# Fitting a helical minibinder to ZapA

A long helical surface offers a binder no single pocket to fill. This site runs from a leucine-rich stretch, past several charged side chains, to a patch of alanines flanked by aromatic rings. The chemical problem is to cover all of that nonpolar surface at once while accommodating the polar groups scattered along it.

The target is the cell division protein ZapA, from unclassified Hyphomonadaceae, and the sequence used may be one domain of it.

Target sequence: MPVYQARIRIFERGLVAIFGTEKDQSLDELALCLTETLARLERLESICDRTLYTAASAYTFAAHAAHKGGTNPTQLNETLSQASMDAYRRQLEAARAQK

Starting binder, 87 residues: DDDEEDDEEDVNKKEAKLIKKMLKNVKSLKKPAKSLLDMVKKQKKKLKDNGESEEEVDDLIKRIKSVLKRLNKQIDLLEKAIELLNQ

In silico complex, binder last:
Amino acid sequence: MPVYQARIRIFERGLVAIFGTEKDQSLDELALCLTETLARLERLESICDRTLYTAASAYTFAAHAAHKGGTNPTQLNETLSQASMDAYRRQLEAARAQK
Amino acid sequence: DDDEEDDEEDVNKKEAKLIKKMLKNVKSLKKPAKSLLDMVKKQKKKLKDNGESEEEVDDLIKRIKSVLKRLNKQIDLLEKAIELLNQ
């Protein structure tokens, strides 16, 4: 019994050493999948950053319009960065063009 | 036609329609983000089962959850904007 088990363990270690390529190949496939995952995540983060400023600007515009004669849209956008307002306008124009 | 708009209400309705299209686009990002999160969680389990470092995958999970929170914030803002313009 002990000799048999020792032979199995030596054989298994030998297989890992010689044919560890199969495990390495599986880890290489996982690494490739993680690289693609990272690329997709970076695209989502970029889109999410751009749309967050646009969404904030849209809400600010709507709040002003609902009060009907409060601060005009230009003044409200000065509490937000000019870049956010430009992105808001571009998103609205893109939505109009798609229809 | 153009002169038949009754002031700010017609402008508000046009803006609400455009914001609704943006809302649809933002909502459409949630499914890809959730799918990516599920994929990364599976990758984490495979690394753990193989005794490999999980640090990079844990960072990806944290970042995806942050994207989902920010998408939910955008959706909330856009829905509130539409409600205000449709009053």
């Amino acid at each position: 019994m002990p000799v048999y088990q020792a032979r199995i363990r030596i054989f298994e270690r030998g297989l890992v050493a010689i044919f560890g390529t199969e495990k390495d190949q599986s880890l290489d496939e996982l690494a490739l999948c993680l690289t693609e995952t990272l690329a997709r995540l970076e695209r989502l983060e970029s889109i999410c950053d751009r749309t967050l400023y646009t969404a904030a600007s849209a809400y600010t515009f709507a709040a002003h319009a609902a009060h009907k004669g409060g601060t005009n849209p230009t003044q409200l956008n000065e509490t937000l960065s000019q870049a956010s307002m430009d992105a808001y306008r571009r998103q609205l124009e893109a939505a109009r063009a798609q229809k | 036609d153009d002169d038949e708009e009754d002031d700010e209400e017609d402008v508000n309705k046009k803006e609400a329609k455009l914001i609704k299209k943006m809302l649809k686009n933002v909502k459409s990002l949630k499914k890809p983000a959730k799918s990516l999160l599920d994929m990364v969680k599976k990758q984490k389990k495979k690394l753990k089962d193989n005794g490999e470092s999980e640090e990079e995958v844990d960072d990806l999970i944290k970042r995806i959850k942050s994207v989902l929170k920010r998408l939910n914030k955008q959706i909330d803002l856009l829905e509130k904007a539409i409600e205000l313009l449709n009053q």

Every structure and every change in binding described here comes from computation, and none has been checked by experiment. The binder lays two helices along the target. Each design applies swaps to the running best, initially the starting binder, and is compared with it. All swaps are in the binder.

## A33T

Binder A33, in helix 1, only grazes target L44. With threonine here, the design ranks about the same and is set aside. T33 rests against L44, but the pose shifts: binder V67 gains target C48 while binder L36 loses target R40. The gains and the loss may simply cancel.

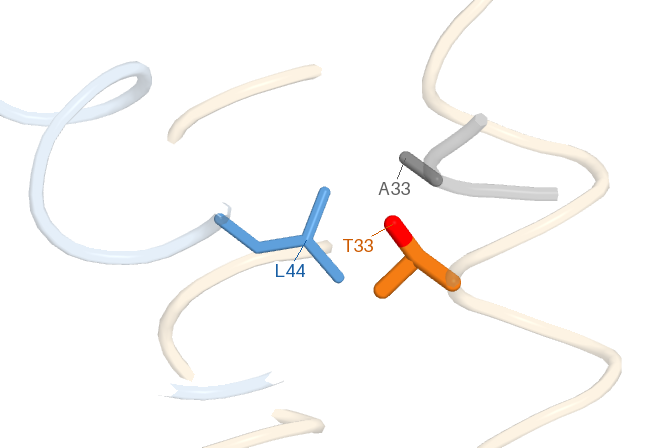
A33T beside target L44, with the old side chain in gray, the new one in orange and target residues in blue. In every panel, a dashed line is a polar contact in that particular model; some don't hold up in repeat predictions, and the text doesn't count them.

## E8W/M39V/V67F

In helix 1, E8 brushes target K68, and M39 brushes target T37 and R40. V67, in helix 2, lies against target E45. The predicted effect is negative, and the model cannot place the binder reliably. A phenyl ring may crowd the site around E45, but the three swaps cannot be judged separately.

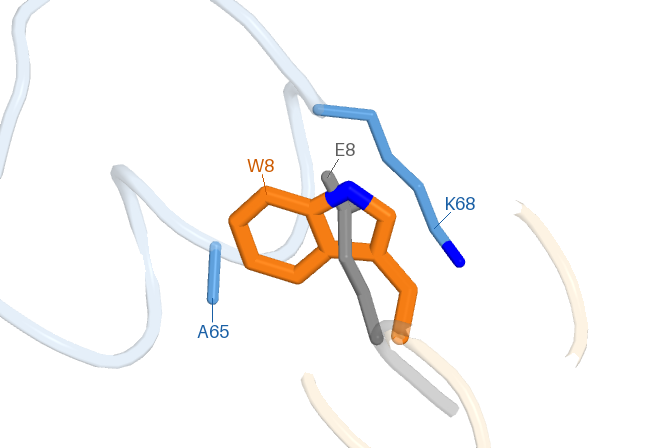
E8W near target A65 and K68, overlaid on the earlier pose.

## Q74D

Q74, in helix 2, hydrogen-bonds to target T51 and the backbone of C48, and lies against T51, L52 and A55. The aspartate design is less likely to bind, by the model, and its pose is uncertain. Aspartate is shorter, charged and normally unable to donate a hydrogen bond, so it probably cannot reproduce the glutamine's links.

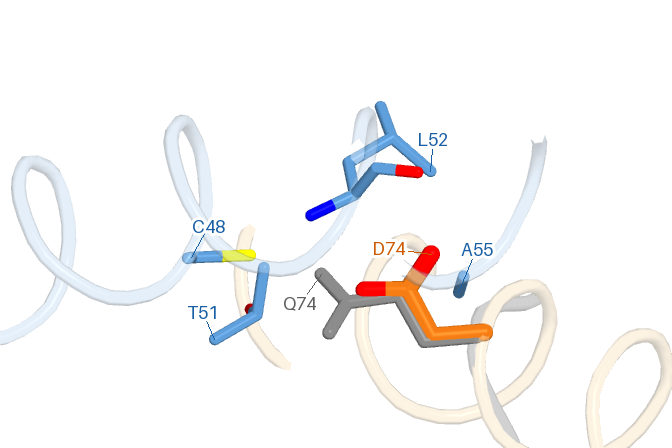
Q74D with target C48, T51, L52 and A55, overlaid on the earlier pose.

## A33G/L36I/L78S

A33 skims target L44, its helix 1 neighbor L36 covers target T37, R40 and L41, and L78 in helix 2 meets target A55. This design ranks far worse, with no dependable pose. Glycine and serine remove nonpolar surface, and all three replacements favor a helix less than the originals do. Any of them could contribute.

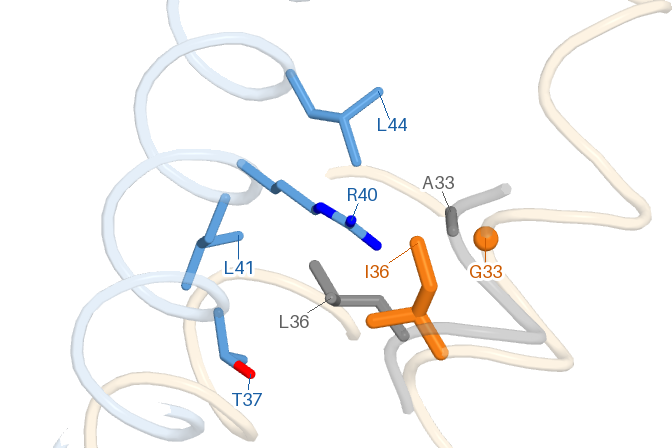
L36I and A33G near target T37, R40, L41 and L44, overlaid on the earlier pose.

## I19M

I19, in helix 1, sits against target A58. The predicted effect of methionine is neutral, so isoleucine stays. M19 meets the same alanine, suggesting that either nonpolar shape can cover it.

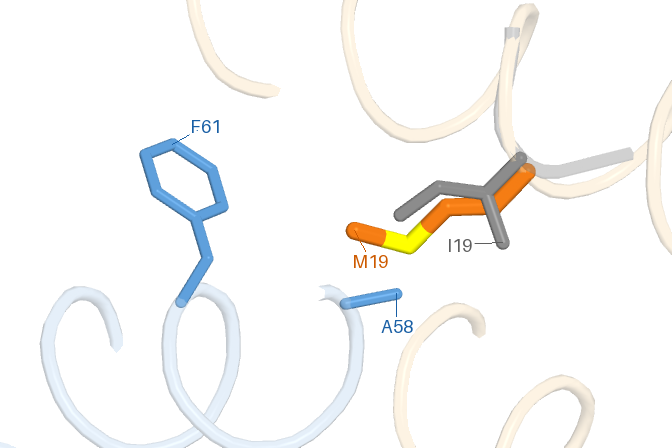
I19M beside target A58 and F61, with the old binder overlaid on the new pose.

## L18A

L18, also in helix 1, has only a glancing contact with target L92. The ranking is essentially unchanged, and the swap is not kept. A18 makes no consistent target contact. Farther away, binder E56 picks up target R7 and binder V57 loses target L34. The leucine seems to contribute little to the interface.

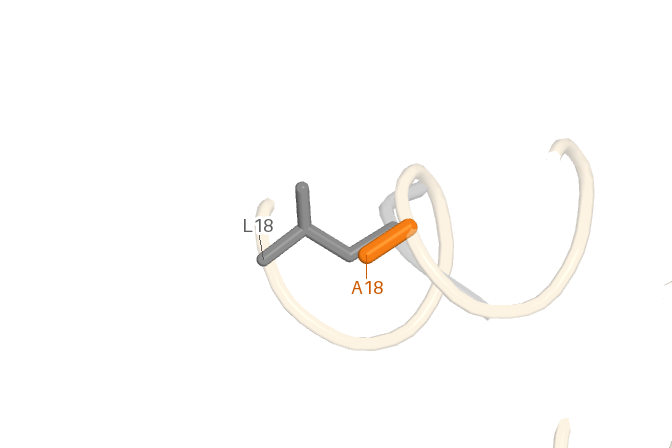
L18A, with the old binder overlaid on the new pose and no target residue close enough to draw.

## R63L

R63, in helix 2, lies along target L41 and forms a salt bridge with target E45. Leucine makes the design far less likely to bind, by the model, which finds no reliable pose. Arginine offers both a hydrocarbon stem for L41 and a positive tip for E45. Leucine supplies only hydrocarbon, so losing the charge pair is a likely cause.

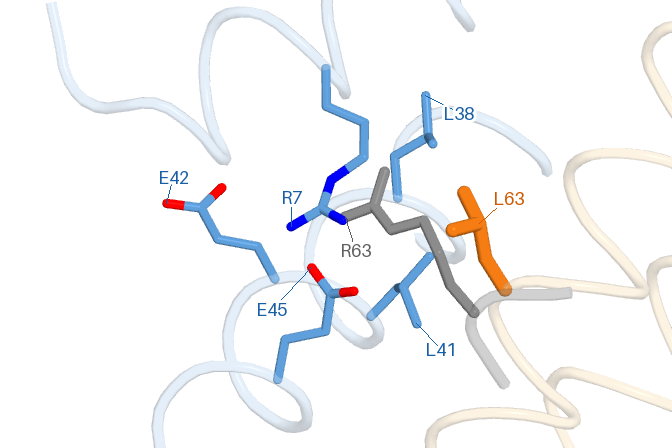
R63L among target R7, L38, L41, E42 and E45.

## R63K/R70F/L85R

Three helix 2 residues change. R63 pairs with target E45 and touches L41, R70 pairs with target D49 and touches C48, and L85 rests on target F61 and A62. The predicted effect is strongly negative, and the placement is uncertain. Lysine preserves one charge, but phenylalanine removes another and R85 brings a charge to a nonpolar patch. Whether lysine alone could replace R63 remains open.

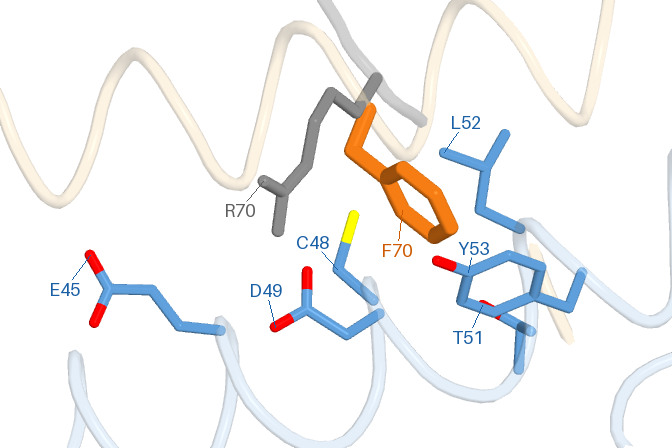
R70F near target E45, C48, D49 and L52, overlaid on the earlier pose.

## A81K

A81, in helix 2, lightly touches target A58, Y59 and A62. The lysine design ranks worse and has no trustworthy pose. Alanine's faint contacts need not mean spare room: the helices probably pass too closely here for a long, charged side chain.

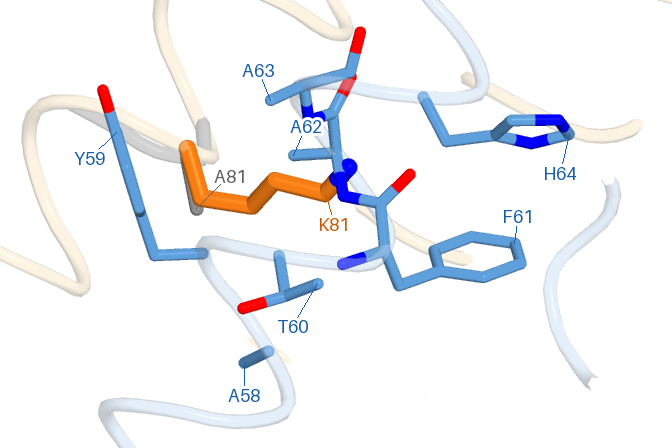
A81K facing target A58, Y59 and A62, overlaid on the earlier pose.

## V57L/K73R/L78F

Along helix 2, V57 contacts target L34, K73 has no regular partner on the target, and L78 contacts target A55. By the model, this combination is less likely to bind. Each swap keeps the residue's general character while adding bulk, and without a settled pose the contacts do not explain the loss.

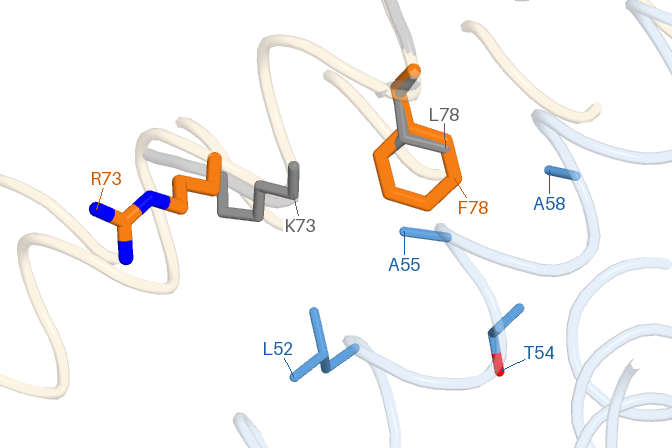
L78F and K73R near target L52, T54, A55 and A58, overlaid on the earlier pose.

## R70Y/L71M/L78M

R70 and L71 both touch target C48, with R70 also bridging to target D49, while L78 touches target A55. The predicted effect is negative, and the binder's position is unresolved. A salt bridge is removed and two leucines become more flexible methionines, but nothing singles out one change as the cause.

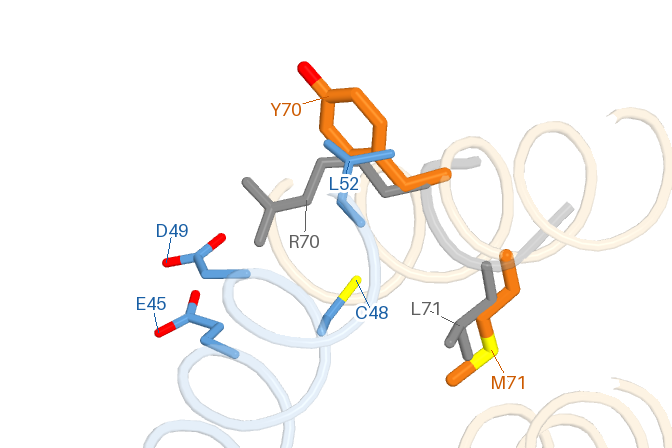
R70Y and L71M near target E45, C48, D49 and L52, overlaid on the earlier pose.

## V40A

V40, in helix 1, presses against target T37. The alanine design ranks better and becomes the running best. A40 itself only just reaches T37, yet binder L60 now meets target T37 and L38, and binder N50 meets target L27. Trimming the valine plausibly lets the neighboring surfaces settle closer together. Alanine also suits a helix better than valine does.

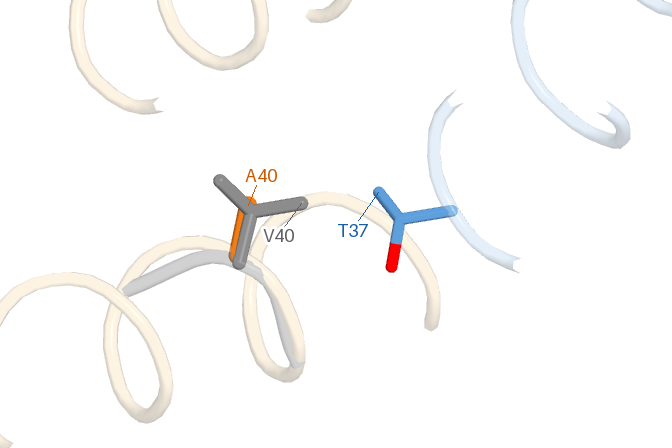
V40A beside target T37, with the old binder overlaid on the new pose.

## A33F

A33 makes only marginal contact with target L44. With phenylalanine here, the design ranks far worse, and the model has little confidence in any placement. Since threonine was tolerated earlier, the gap probably admits a modest side chain but not an aromatic ring.

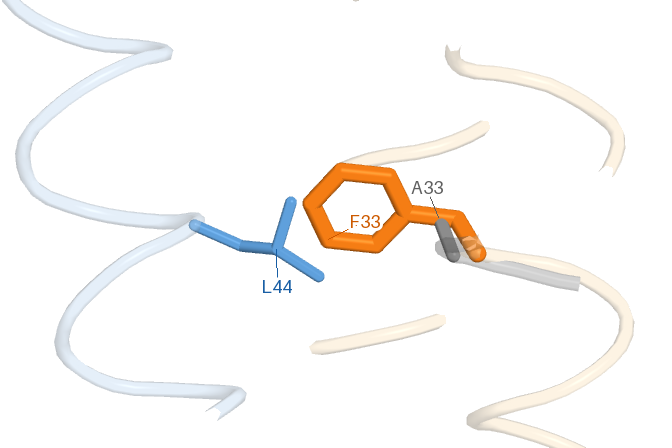
A33F beside target L44, overlaid on the earlier pose.

## Q43L

In the running best, Q43 in helix 1 touches target L30, C33 and L34, and hydrogen-bonds to target T37 and the backbone of C33. Leucine leaves the ranking about level, so glutamine is retained. L43 keeps C33 and L34 but gives up L30 and the hydrogen bonds, and binder N50 loses target L27. Burying a nonpolar side chain may compensate for these losses.

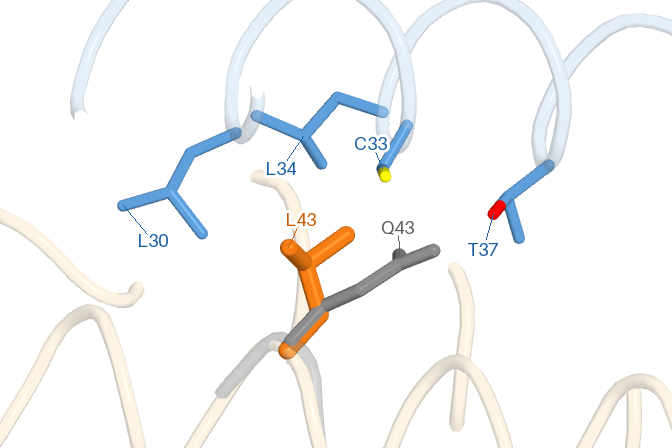
Q43L with target L30, C33, L34 and T37, with the old binder overlaid on the new pose.

## L36H/R63Y/R70Q

L36 spans target T37, R40 and L41. R63 and R70 touch target L41 and C48 and form salt bridges with E45 and D49, respectively. The design is much less likely to bind, by the model, and no clear pose emerges. Both bridges are removed and a polar ring replaces a leucine. The result is consistent with R63L, though it does not isolate that position.

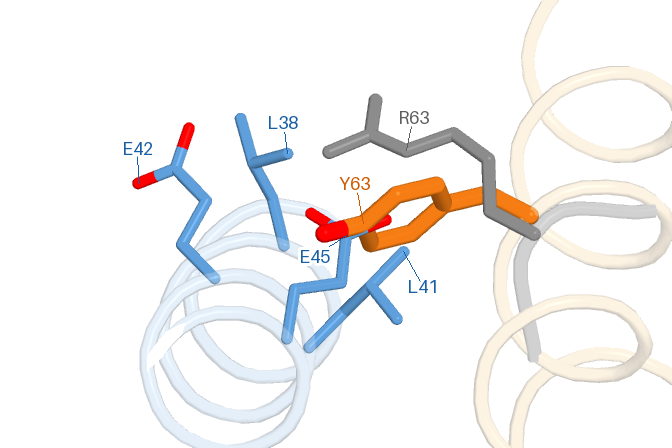
R63Y near target L38, L41, E42 and E45, overlaid on the earlier pose.

## L71F

L71, in helix 2, lies against target C48. The predicted effect of phenylalanine is positive, and the swap joins V40A in the running best. F71 keeps the same partner, while binder L77 loses target A55. The ring may cover the cysteine more fully, but the contacts alone do not account for the gain.

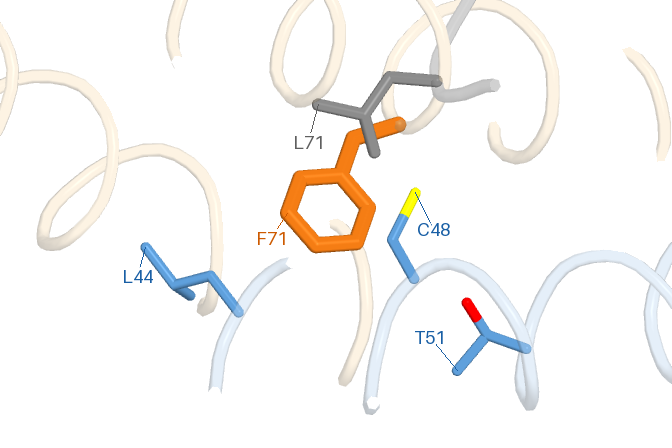
L71F beside target L44, C48 and T51.

## A40E

A40, carried forward from V40A, just grazes target T37. Glutamate has a strongly negative predicted effect and leaves the pose in doubt. It probably forces both length and charge into a tight, largely nonpolar space. That fits the earlier preference for alanine over valine.

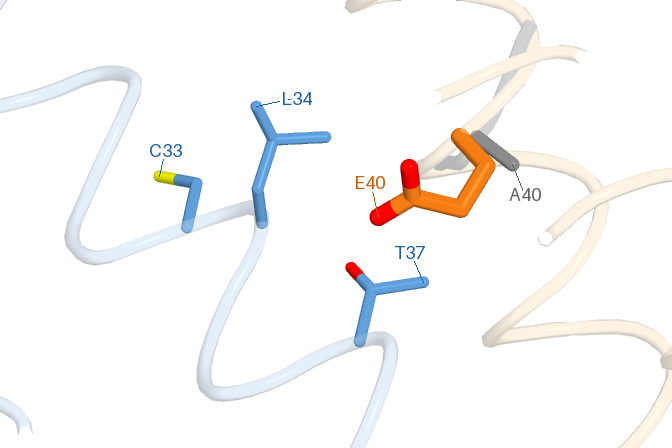
A40E near target C33, L34 and T37, overlaid on the earlier pose.

## E56F/R70L/L78Y

In helix 2, E56 has no lasting target contact, R70 touches target C48 and bridges to D49, and L78 meets target A55. The design ranks better, and all three swaps enter the running best.

F56 lies against target L34 and L38. L70 gives up the salt bridge, keeps target C48 and reaches A95. Y78 covers target T54, A55 and A58 and hydrogen-bonds to the backbone of A55. Binder L77 regains target A55, while binder M22 loses target T51.

Broader nonpolar coverage and the new hydrogen bond plausibly outweigh the lost charge pair, but no single swap can take the credit. The earlier replacements at 70 and 78 also came in combinations, so they do not establish that leucine or tyrosine is uniquely suitable.

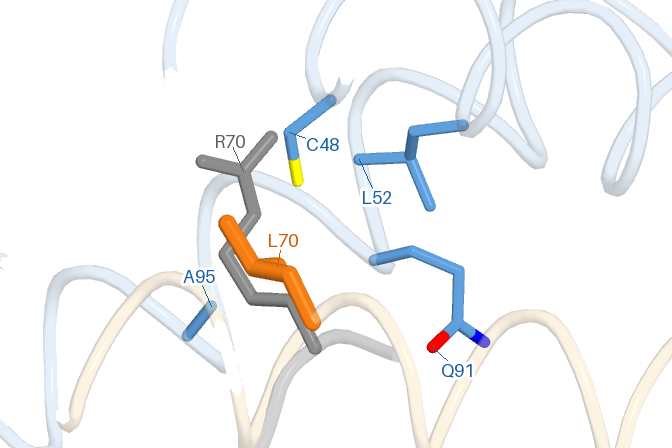
R70L near target C48, L52, Q91 and A95, with the old binder overlaid on the new pose.

## The resulting binder

The best design overall carries V40A/E56F/R70L/L71F/L78Y. It ranks far better than the starting binder, and its interface is predicted with confidence.

Final sequence: DDDEEDDEEDVNKKEAKLIKKMLKNVKSLKKPAKSLLDMAKKQKKKLKDNGESEEFVDDLIKRIKSVLKLFNKQIDLYEKAIELLNQ

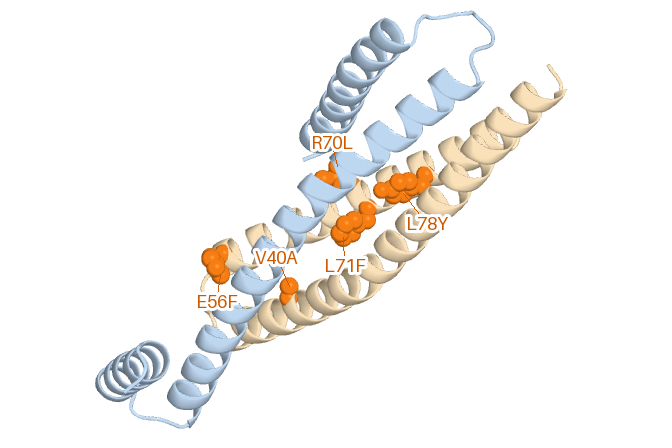
The whole final complex, with the target pale blue, the binder pale orange and side chains that differ from the start as orange spheres.

## What this target wants

The predictions favor a long nonpolar face, carried largely by helix 2. Binder L47, F56, V57, L60 and I64, together with L36, cover the target's leucine-rich stretch from L30 to L41. V67, L70 and F71 gather around target C48, where phenylalanine at 71 is favored on its own. I19, L77, Y78, L84 and L85 cover the alanine-rich stretch and the rings of target Y59 and F61.

Among the polar residues, the predictions favor keeping R63 opposite target E45, and Q74 hydrogen-bonded to target T51 and the C48 backbone. Leucine at 63 and aspartate at 74 each lower predicted binding. Other polar contacts look negotiable: binder position 43 accepts leucine, and the bridge to target D49 is absent from the best design.

Where the helices appear to pass closely, the predictions favor small side chains: alanine at binder positions 40 and 81, and alanine or threonine at 33. They argue against glutamate at 40, lysine at 81 and phenylalanine at 33, even though the light contacts there can look like room to grow.